Designing a nanobody against the S4 domain protein YaaA

A loop proline stands out at one site on the S4 domain-containing protein YaaA, where its ring meets tyrosine and tryptophan side chains of the starting nanobody. YaaA is the target here, and the nanobody (a VHH) is the binder. All the structures and binding outcomes that follow come from computation, and none has been measured.

Target sequence: MKPISIHTDYITLGQFLKLADCISTGGQAKSFLQDTPITVNGEPENRRGKKLIPGDNIRVQGCGEFQIVRE

Starting binder sequence: EVQLVESGGGVVQPGGSLRLSCAASGFSISDSIMYWYRQAAGIERELIASITTRGRANYVDSVKGRFTISRDNSENTMYLQMNSLRAEDTGLYYCATTYESESDSRPVWGQGTLVTVSS

Structure prediction before any mutation:
Amino acid sequence: MKPISIHTDYITLGQFLKLADCISTGGQAKSFLQDTPITVNGEPENRRGKKLIPGDNIRVQGCGEFQIVRE
Amino acid sequence: EVQLVESGGGVVQPGGSLRLSCAASGFSISDSIMYWYRQAAGIERELIASITTRGRANYVDSVKGRFTISRDNSENTMYLQMNSLRAEDTGLYYCATTYESESDSRPVWGQGTLVTVSS
Repeated sequence: MKPISIHTDYITLGQFLKLADCISTGGQAKSFLQDTPITVNGEPENRRGKKLIPGDNIRVQGCGEFQIVRE
Repeated sequence: EVQLVESGGGVVQPGGSLRLSCAASGFSISDSIMYWYRQAAGIERELIASITTRGRANYVDSVKGRFTISRDNSENTMYLQMNSLRAEDTGLYYCATTYESESDSRPVWGQGTLVTVSS
């Protein structure tokens, strides 16, 4: 499980995908979410604007497993 | 009302087969990634399979080669074919997805269907 450090109270799922290097640009997030199974804390998630906070666990099929941590 | 309903659970012997169905109502599954979870007694639900809108299936290792997820968009239903069942497959099986409209965006879960594998 790879830590992803944030300096804010949250980031969105779309911002996370770019930060985690699962997509190259933010503009790719919508199409990626439509065809990639993602879970947040074990629950299905596809909302680009979903707020992710420290302690959240994210599994991205084909990219990896991550945990949000506060810097 | 947005709803998922599982069916097809039952009691089978080790090595047996079951086919689960997940019928959706209140929305179309055509644009949704669909998921199967299972929950054994005393543990958290675990994701076991998913299927994308284009039909690409993904499985966890413990079911790969034995379970097959599929979807029939015209019947608004997802399936899980379970073969070579083992005692460790016993549990409550849930289907799940995300629902999104202009005013609503949330996970949707079924109530579960029980599979018991025992001799």

Residues are numbered sequentially along each chain, not by an antibody scheme. Mutations are always in the binder, and target residues are identified as such. Each variant is built on and compared with the current lead, initially the starting design.

What does N58Q do, given that N58 in CDR2 rests against target Q61 and hydrogen-bonds to it? The mutation is predicted to destabilize the complex and is not kept. The variant cannot be placed reliably, so its contacts are unknown. Glutamine offers the same amide on a longer chain, which suggests that reach matters here.

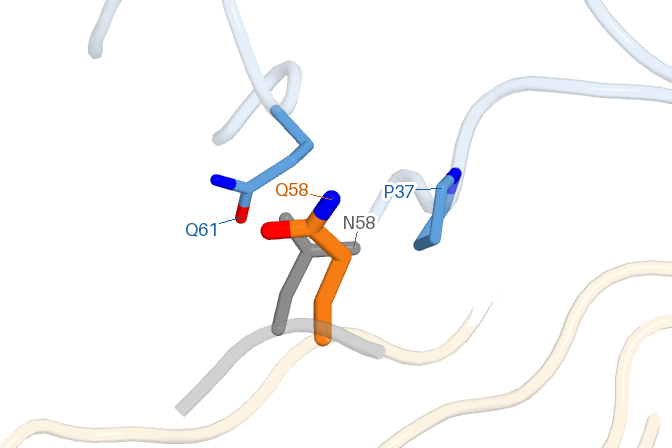
N58Q is shown with target P37 and Q61, with the old side chain gray, the new one orange and target residues blue. Here and below, any dashes link polar atoms that lie close in one sampled model; the description keeps to bonds found in a majority of the models.

P107 in CDR3 only grazes target E43, P44 and R47; how does P107N fare? Predicted affinity is higher, and this variant becomes the current lead. N107 hydrogen-bonds to target E43 and the backbone of target P44, probably benefiting from a donor group that proline lacks. Binder E100 also replaces binder S105 in packing against target R47, while binder T98 stops packing against target N46.

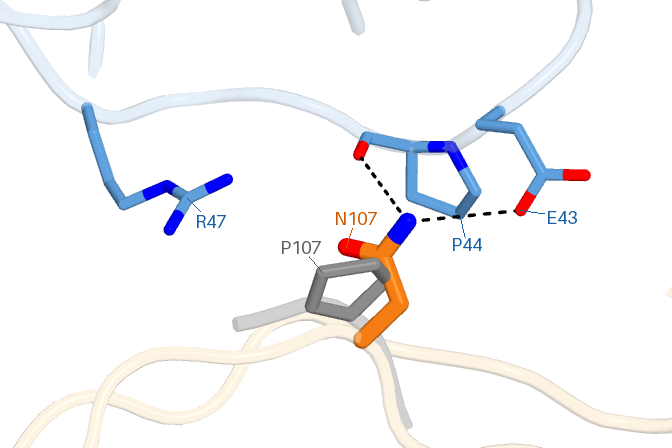
P107N is shown with target E43, P44 and R47.

With E100 in CDR3 now lying against target R47, what follows from E100M? It is predicted to be deleterious, so glutamate stays. Methionine still touches the arginine, but binder T98 loses its packing against target P44 and E45 and its hydrogen bond to target N46. A nonpolar residue here may unsettle the neighboring part of the loop.

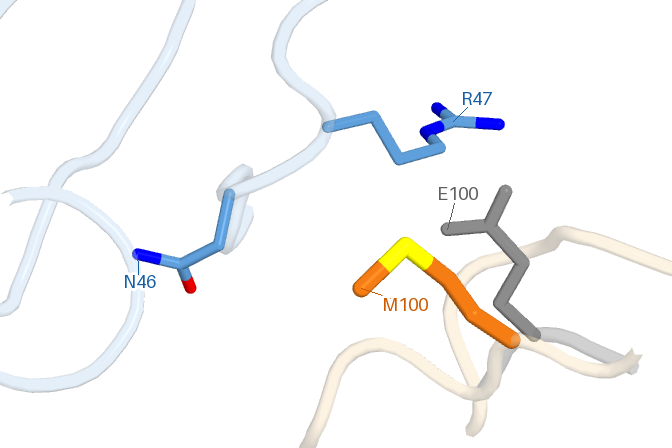
E100M appears beside target N46 and R47.

The small S50 in CDR2 sits against target P37; what happens with S50Y? Predicted affinity is far lower, and serine is retained. No dependable arrangement of the complex emerges. A plausible explanation is that the space beside the proline cannot hold an aromatic ring.

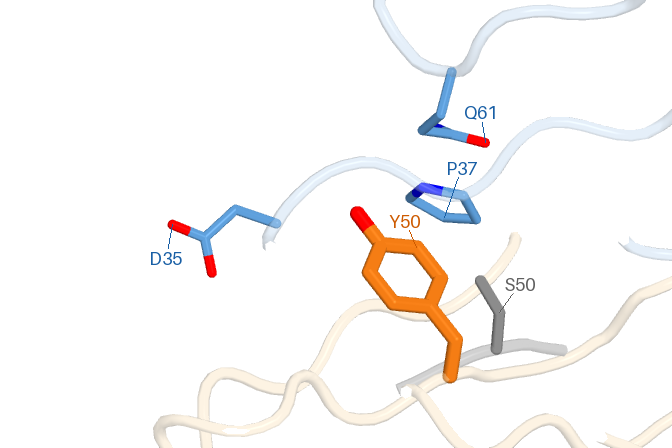
S50Y is drawn with target D35, P37 and Q61.

In CDR2, T53 brushes target Q34 and R54 forms a salt bridge with target D35, while R106 in CDR3 just reaches target R47. What is the combined effect of T53I, R54H and R106L? Together they are predicted to destabilize the complex severely, and none is carried forward. The new contacts are too uncertain to describe. Losing a hydroxyl and positive charges could matter, but this variant cannot assign the loss to any one mutation.

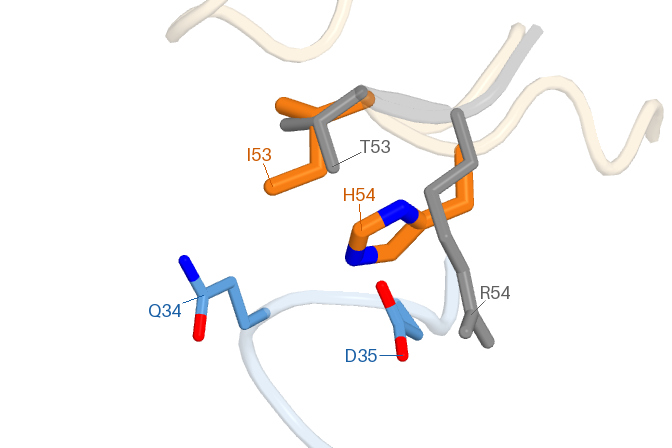
T53I and R54H are shown with target Q34 and D35.

Y35 in CDR1 contacts target P37 and P44 and hydrogen-bonds to the backbone of target I38. How does Y35I compare? Its predicted affinity is much lower, and the lead is unchanged. The modelled placement is unreliable, but isoleucine presumably lacks both the flat ring that suits proline packing and the hydroxyl needed to reach the backbone.

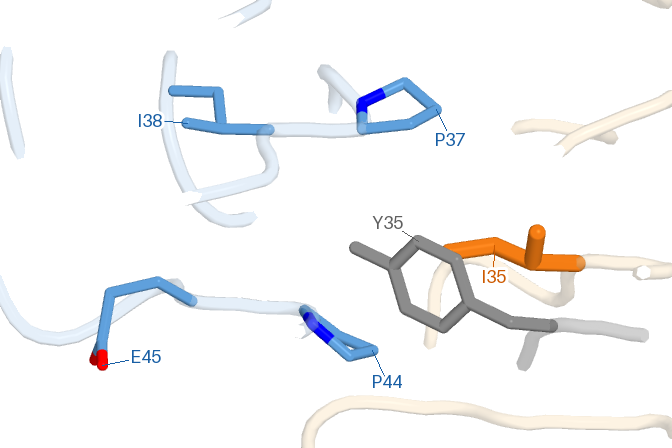
Y35I appears with target P37, I38, P44 and E45.

What if E100D shortens the side chain resting on target R47 while preserving its charge? The change is predicted to be neutral, and the lead keeps E100. Aspartate makes only glancing contact with the arginine, suggesting that close packing at this position contributes little.

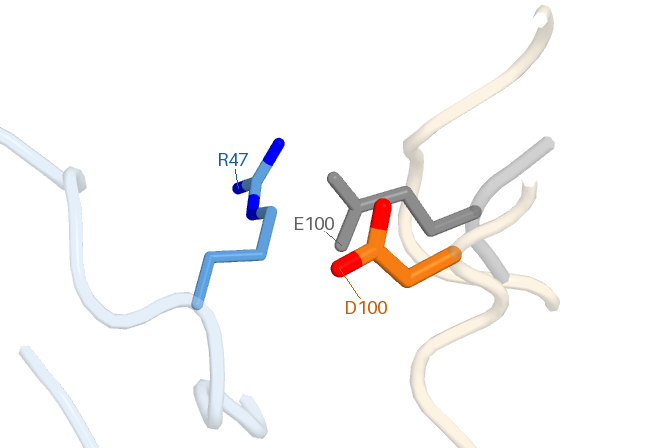
E100D is shown beside target R47.

A57 in CDR2 has no persistent contact with the target; what does A57G do? It is predicted to stabilize the complex and joins the current lead. Glycine makes no lasting contact either, and binder R56 loses its salt bridge to target D35 and its hydrogen bond to that residue's backbone. The contacts do not explain the gain, though added backbone freedom might help CDR2 settle.

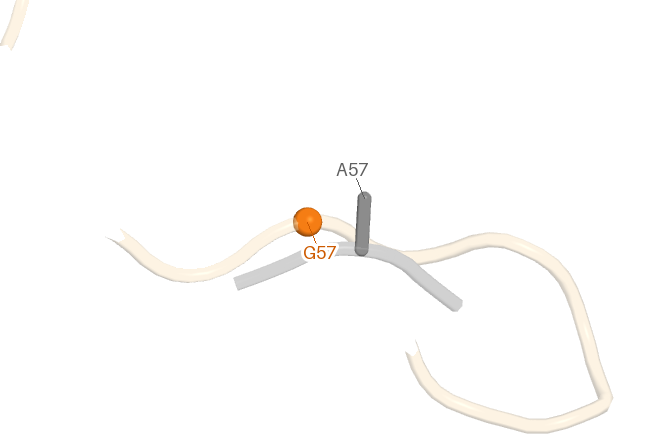
A57G is shown with no target residue near enough to draw.

Binder N107 now hydrogen-bonds to the backbone of target P44. What comes of N107V? Predicted affinity is higher, and valine is carried forward. It packs against target P44, while the hydrogen bond to target N46 passes from binder T98 to binder Y35. Both replacements for the original proline engage the target more closely, and nonpolar contact with the ring seems more useful than a hydrogen bond that must compete with water.

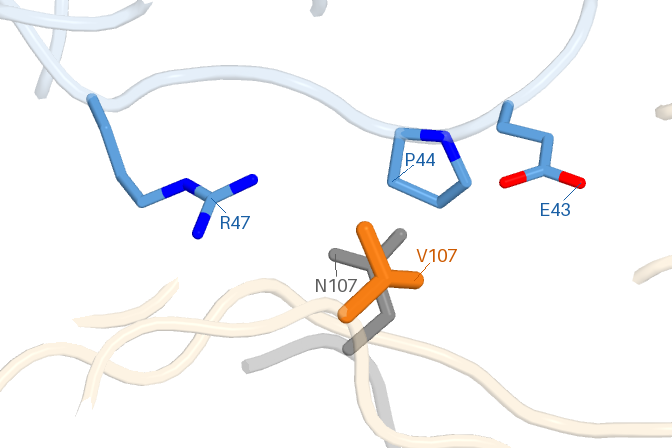
N107V is drawn with target E43, P44 and R47.

In the current lead, R54 leans on target D35. What is the effect of removing its side chain with R54G? Predicted affinity is essentially unchanged, and arginine remains. Glycine has no regular contact with the target, so the arginine's contribution appears dispensable in this setting.

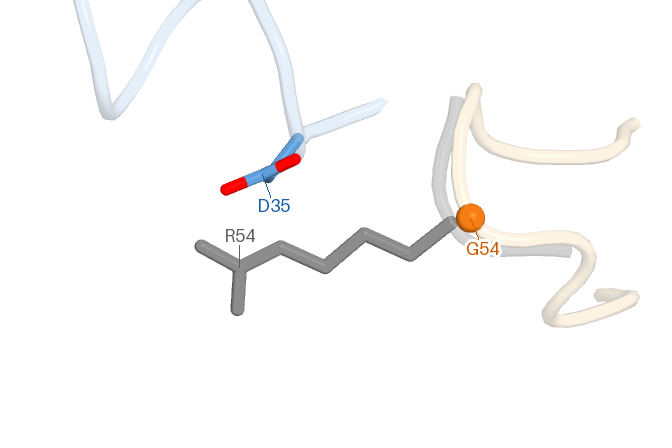
R54G appears beside target D35.

How does E100W fare, putting an indole where glutamate meets target R47? It is predicted to be strongly deleterious and is dropped. Tryptophan finds no stable contact. Binder T98 replaces binder Y35 in hydrogen-bonding to target N46, binder S105 packs against target R47, and the backbone of binder T53 bonds to target D35. As with methionine, a hydrophobic group seems ill suited to this position, and its bulk may add to the cost.

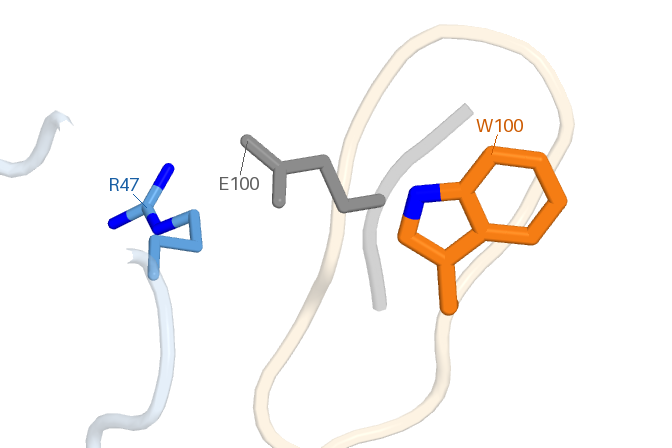
E100W is shown with target R47.

Binder Y35 touches target P37 and P44 and now hydrogen-bonds to target N46 as well as the target I38 backbone. What does the flexible side chain of Y35M do here? Predicted affinity falls sharply, so tyrosine stays. There is no trustworthy structure to inspect. Since branched and flexible nonpolar replacements both fare badly, the ring, the hydroxyl or both are probably needed.

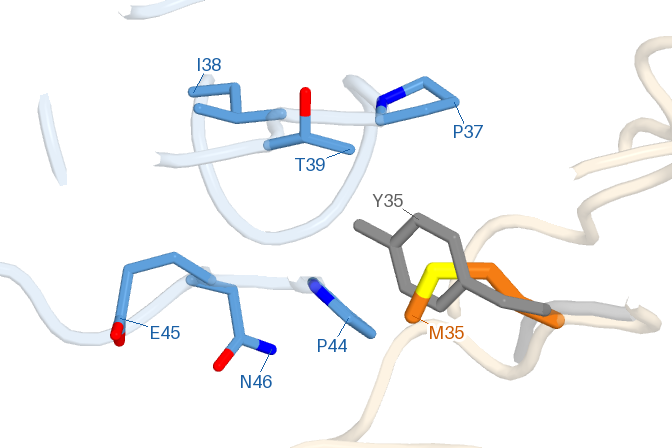
Y35M is drawn with target P37, I38, T39, P44, E45 and N46.

T53 in CDR2 now hydrogen-bonds to target D35 and the backbone of target Q34. What results from T53Y? It is predicted to destabilize the complex and is set aside. Tyrosine lies against both residues but makes neither bond. This helix end apparently prefers a hydroxyl held close to the binder's backbone over a larger packing surface.

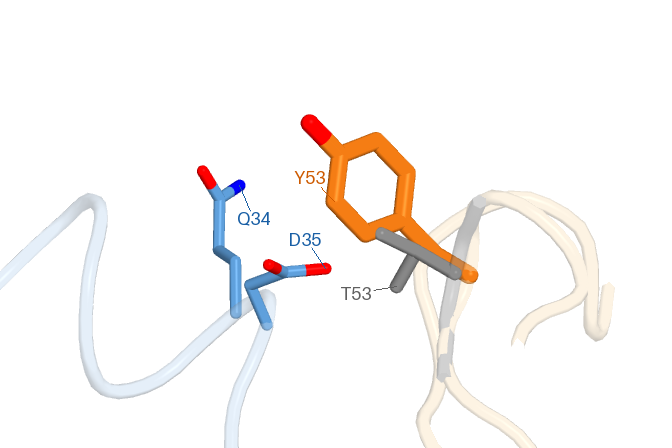
T53Y appears with target Q34 and D35.

Binder R106 lightly touches target R47, another positive residue. What does the charge reversal R106D bring? Predicted affinity is lower, and R106 is retained. Aspartate makes no consistent contact, binder E100 loses its packing against target R47, and binder I33 parts from target Q34. Binder T53 gains contact with target D35, and target N46 switches its hydrogen bond from binder Y35 to T98. An opposite charge nearby is evidently not enough, perhaps because the interface shifts without the pair forming.

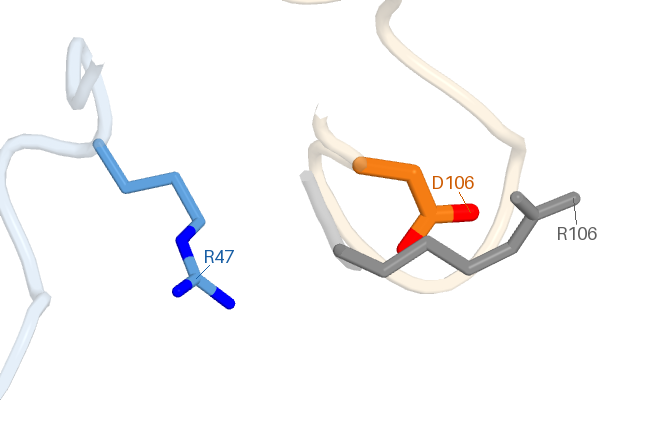
R106D is shown beside target R47.

What happens when E100Q removes the charge from the side chain lying on target R47? The mutation is predicted to be neutral and is not adopted. Glutamine skims target N46 and R47, and the backbone of binder S105 loses its hydrogen bond to that arginine. Contacts at binder I33, Y35, T53 and T98 shift as in the previous variant. Taken together, the mutations at position 100 suggest that polarity matters more than charge.

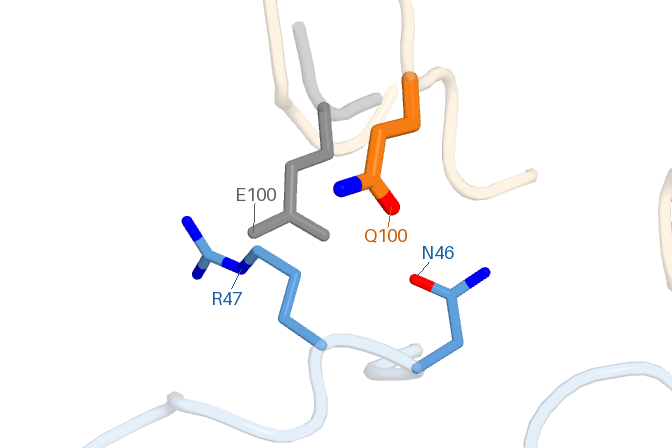
E100Q is drawn with target N46 and R47.

Within CDR3, T98 contacts target P44 and E45, E100 meets target R47, and S103 has no regular target partner. How do T98V, E100D and S103T perform together? The combination is predicted to be beneficial, and all three enter the current lead. V98 packs along target P44, E45, N46 and R47, D100 touches target R47, and T103 remains unengaged. Binder T53 adds packing and a backbone hydrogen bond to target D35, while binder I33 leaves target Q34 and binder Y35 loses its bond to target N46. Valine's broader packing is a plausible cause, since E100D alone is predicted to be neutral in an earlier lead, but neither T98V nor S103T is tested separately.

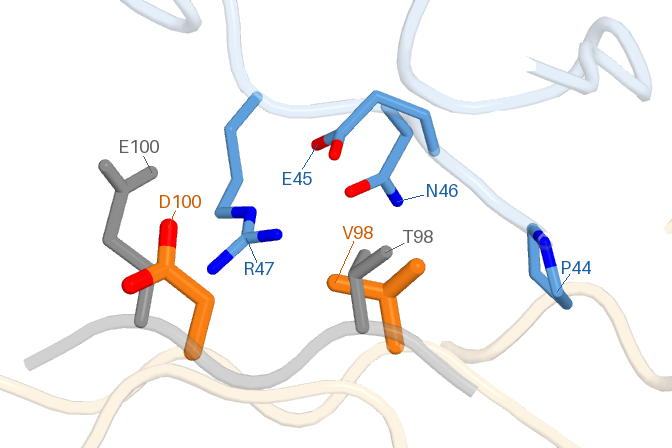
T98V and E100D appear with target P44, E45, N46 and R47.

T52 in CDR2 rests against target D35 and P37. What does deleting its methyl group with T52S do? Predicted affinity is lower, so threonine stays. Serine touches and hydrogen-bonds to target D35 but no longer reaches target P37. Binder T53 loses its packing and backbone hydrogen bond to target D35, although binder I33 regains target Q34. The methyl probably helps seat CDR2 against the proline.

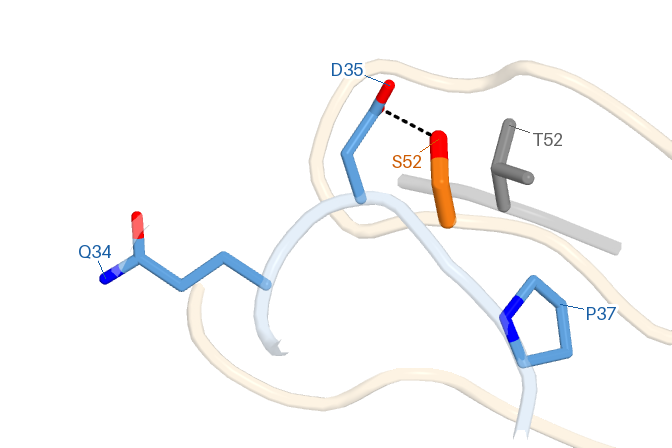
T52S is shown with target Q34, D35 and P37.

What about T52R, which puts a long, positive side chain at the same contact with target D35 and P37? It is predicted to be deleterious and is not kept. Arginine touches both residues without forming a salt bridge. The contacts alone do not account for the loss, though compact threonine may fit with less cost in flexibility.

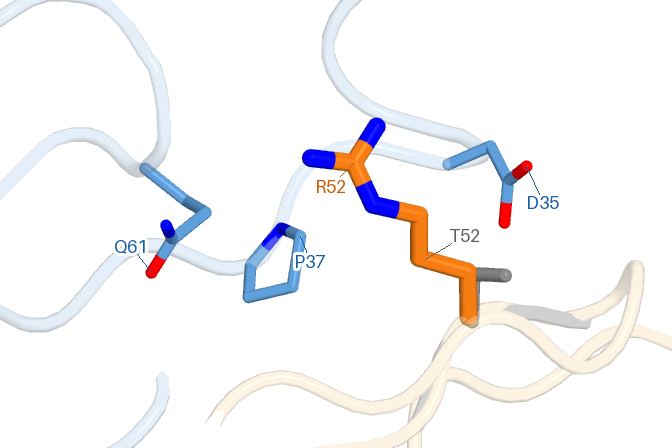
T52R is drawn with target D35, P37 and Q61.

I33 in CDR1 lies across target D35, T36 and P37. How does I33H change things? It is predicted to destabilize the complex greatly, and isoleucine remains. Histidine keeps that packing and adds hydrogen bonds to the backbones of target L33, Q34 and T36. However, binder T52 loses its packing against target D35, and binder T53 loses its hydrogen bonds there. The new bonds probably fail to repay burying a polar ring and disturbing CDR2.

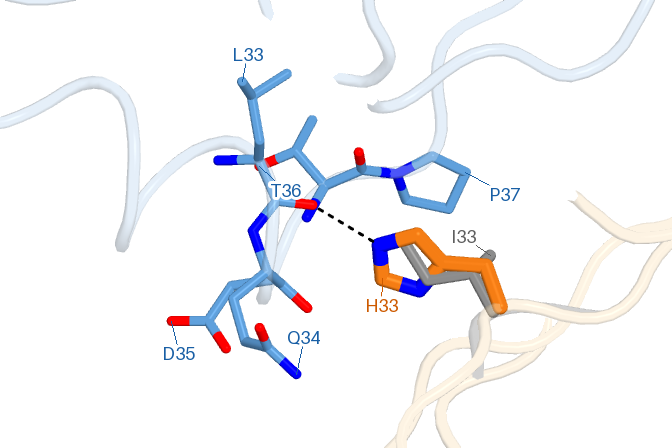
I33H appears with target L33, Q34, D35, T36 and P37.

The best design overall carries A57G, T98V, E100D, S103T and P107V, the last reached by way of asparagine. Its predicted affinity is far higher than that of the starting design, and its interface is modelled with confidence.

Final binder sequence: EVQLVESGGGVVQPGGSLRLSCAASGFSISDSIMYWYRQAAGIERELIASITTRGRGNYVDSVKGRFTISRDNSENTMYLQMNSLRAEDTGLYYCATVYDSETDSRVVWGQGTLVTVSS

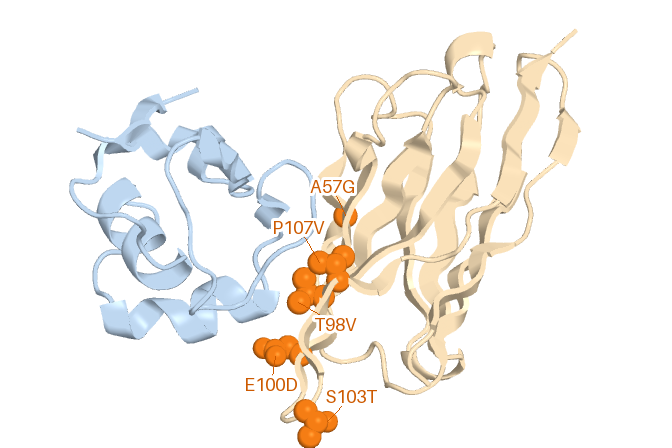
The whole final complex is shown with the target pale blue, the binder pale orange and side chains that differ from the start as orange spheres.

The predictions favor a binder that fits closely around target P37 and P44. Tyrosine at binder position 35 spans both and hydrogen-bonds to the target I38 backbone. Around target P37, the preferred binder residues are nonpolar I33, small S50 and compact, branched T52. Around target P44, they are V107 and, as part of a combined change, V98. Binder framework residues Y37 and W109 also cover this proline, though neither is varied.

At the edges, the predictions favor short polar side chains, with binder T53 bonding to target D35 and binder N58 to target Q61. Binder position 100, beside target R47, accepts glutamate, aspartate or glutamine. Glycine is favored over alanine at binder position 57 and tolerated at 54.

The changes to avoid, as modelled, are aliphatic replacements for binder Y35, bulky residues at binder positions 50, 52 and 53, loss of the methyl at 52, a longer amide at 58, large hydrophobic groups at 100, aspartate at 106 and histidine at 33. Extra hydrogen bonds are not predicted to help when they come at the expense of the surrounding fit.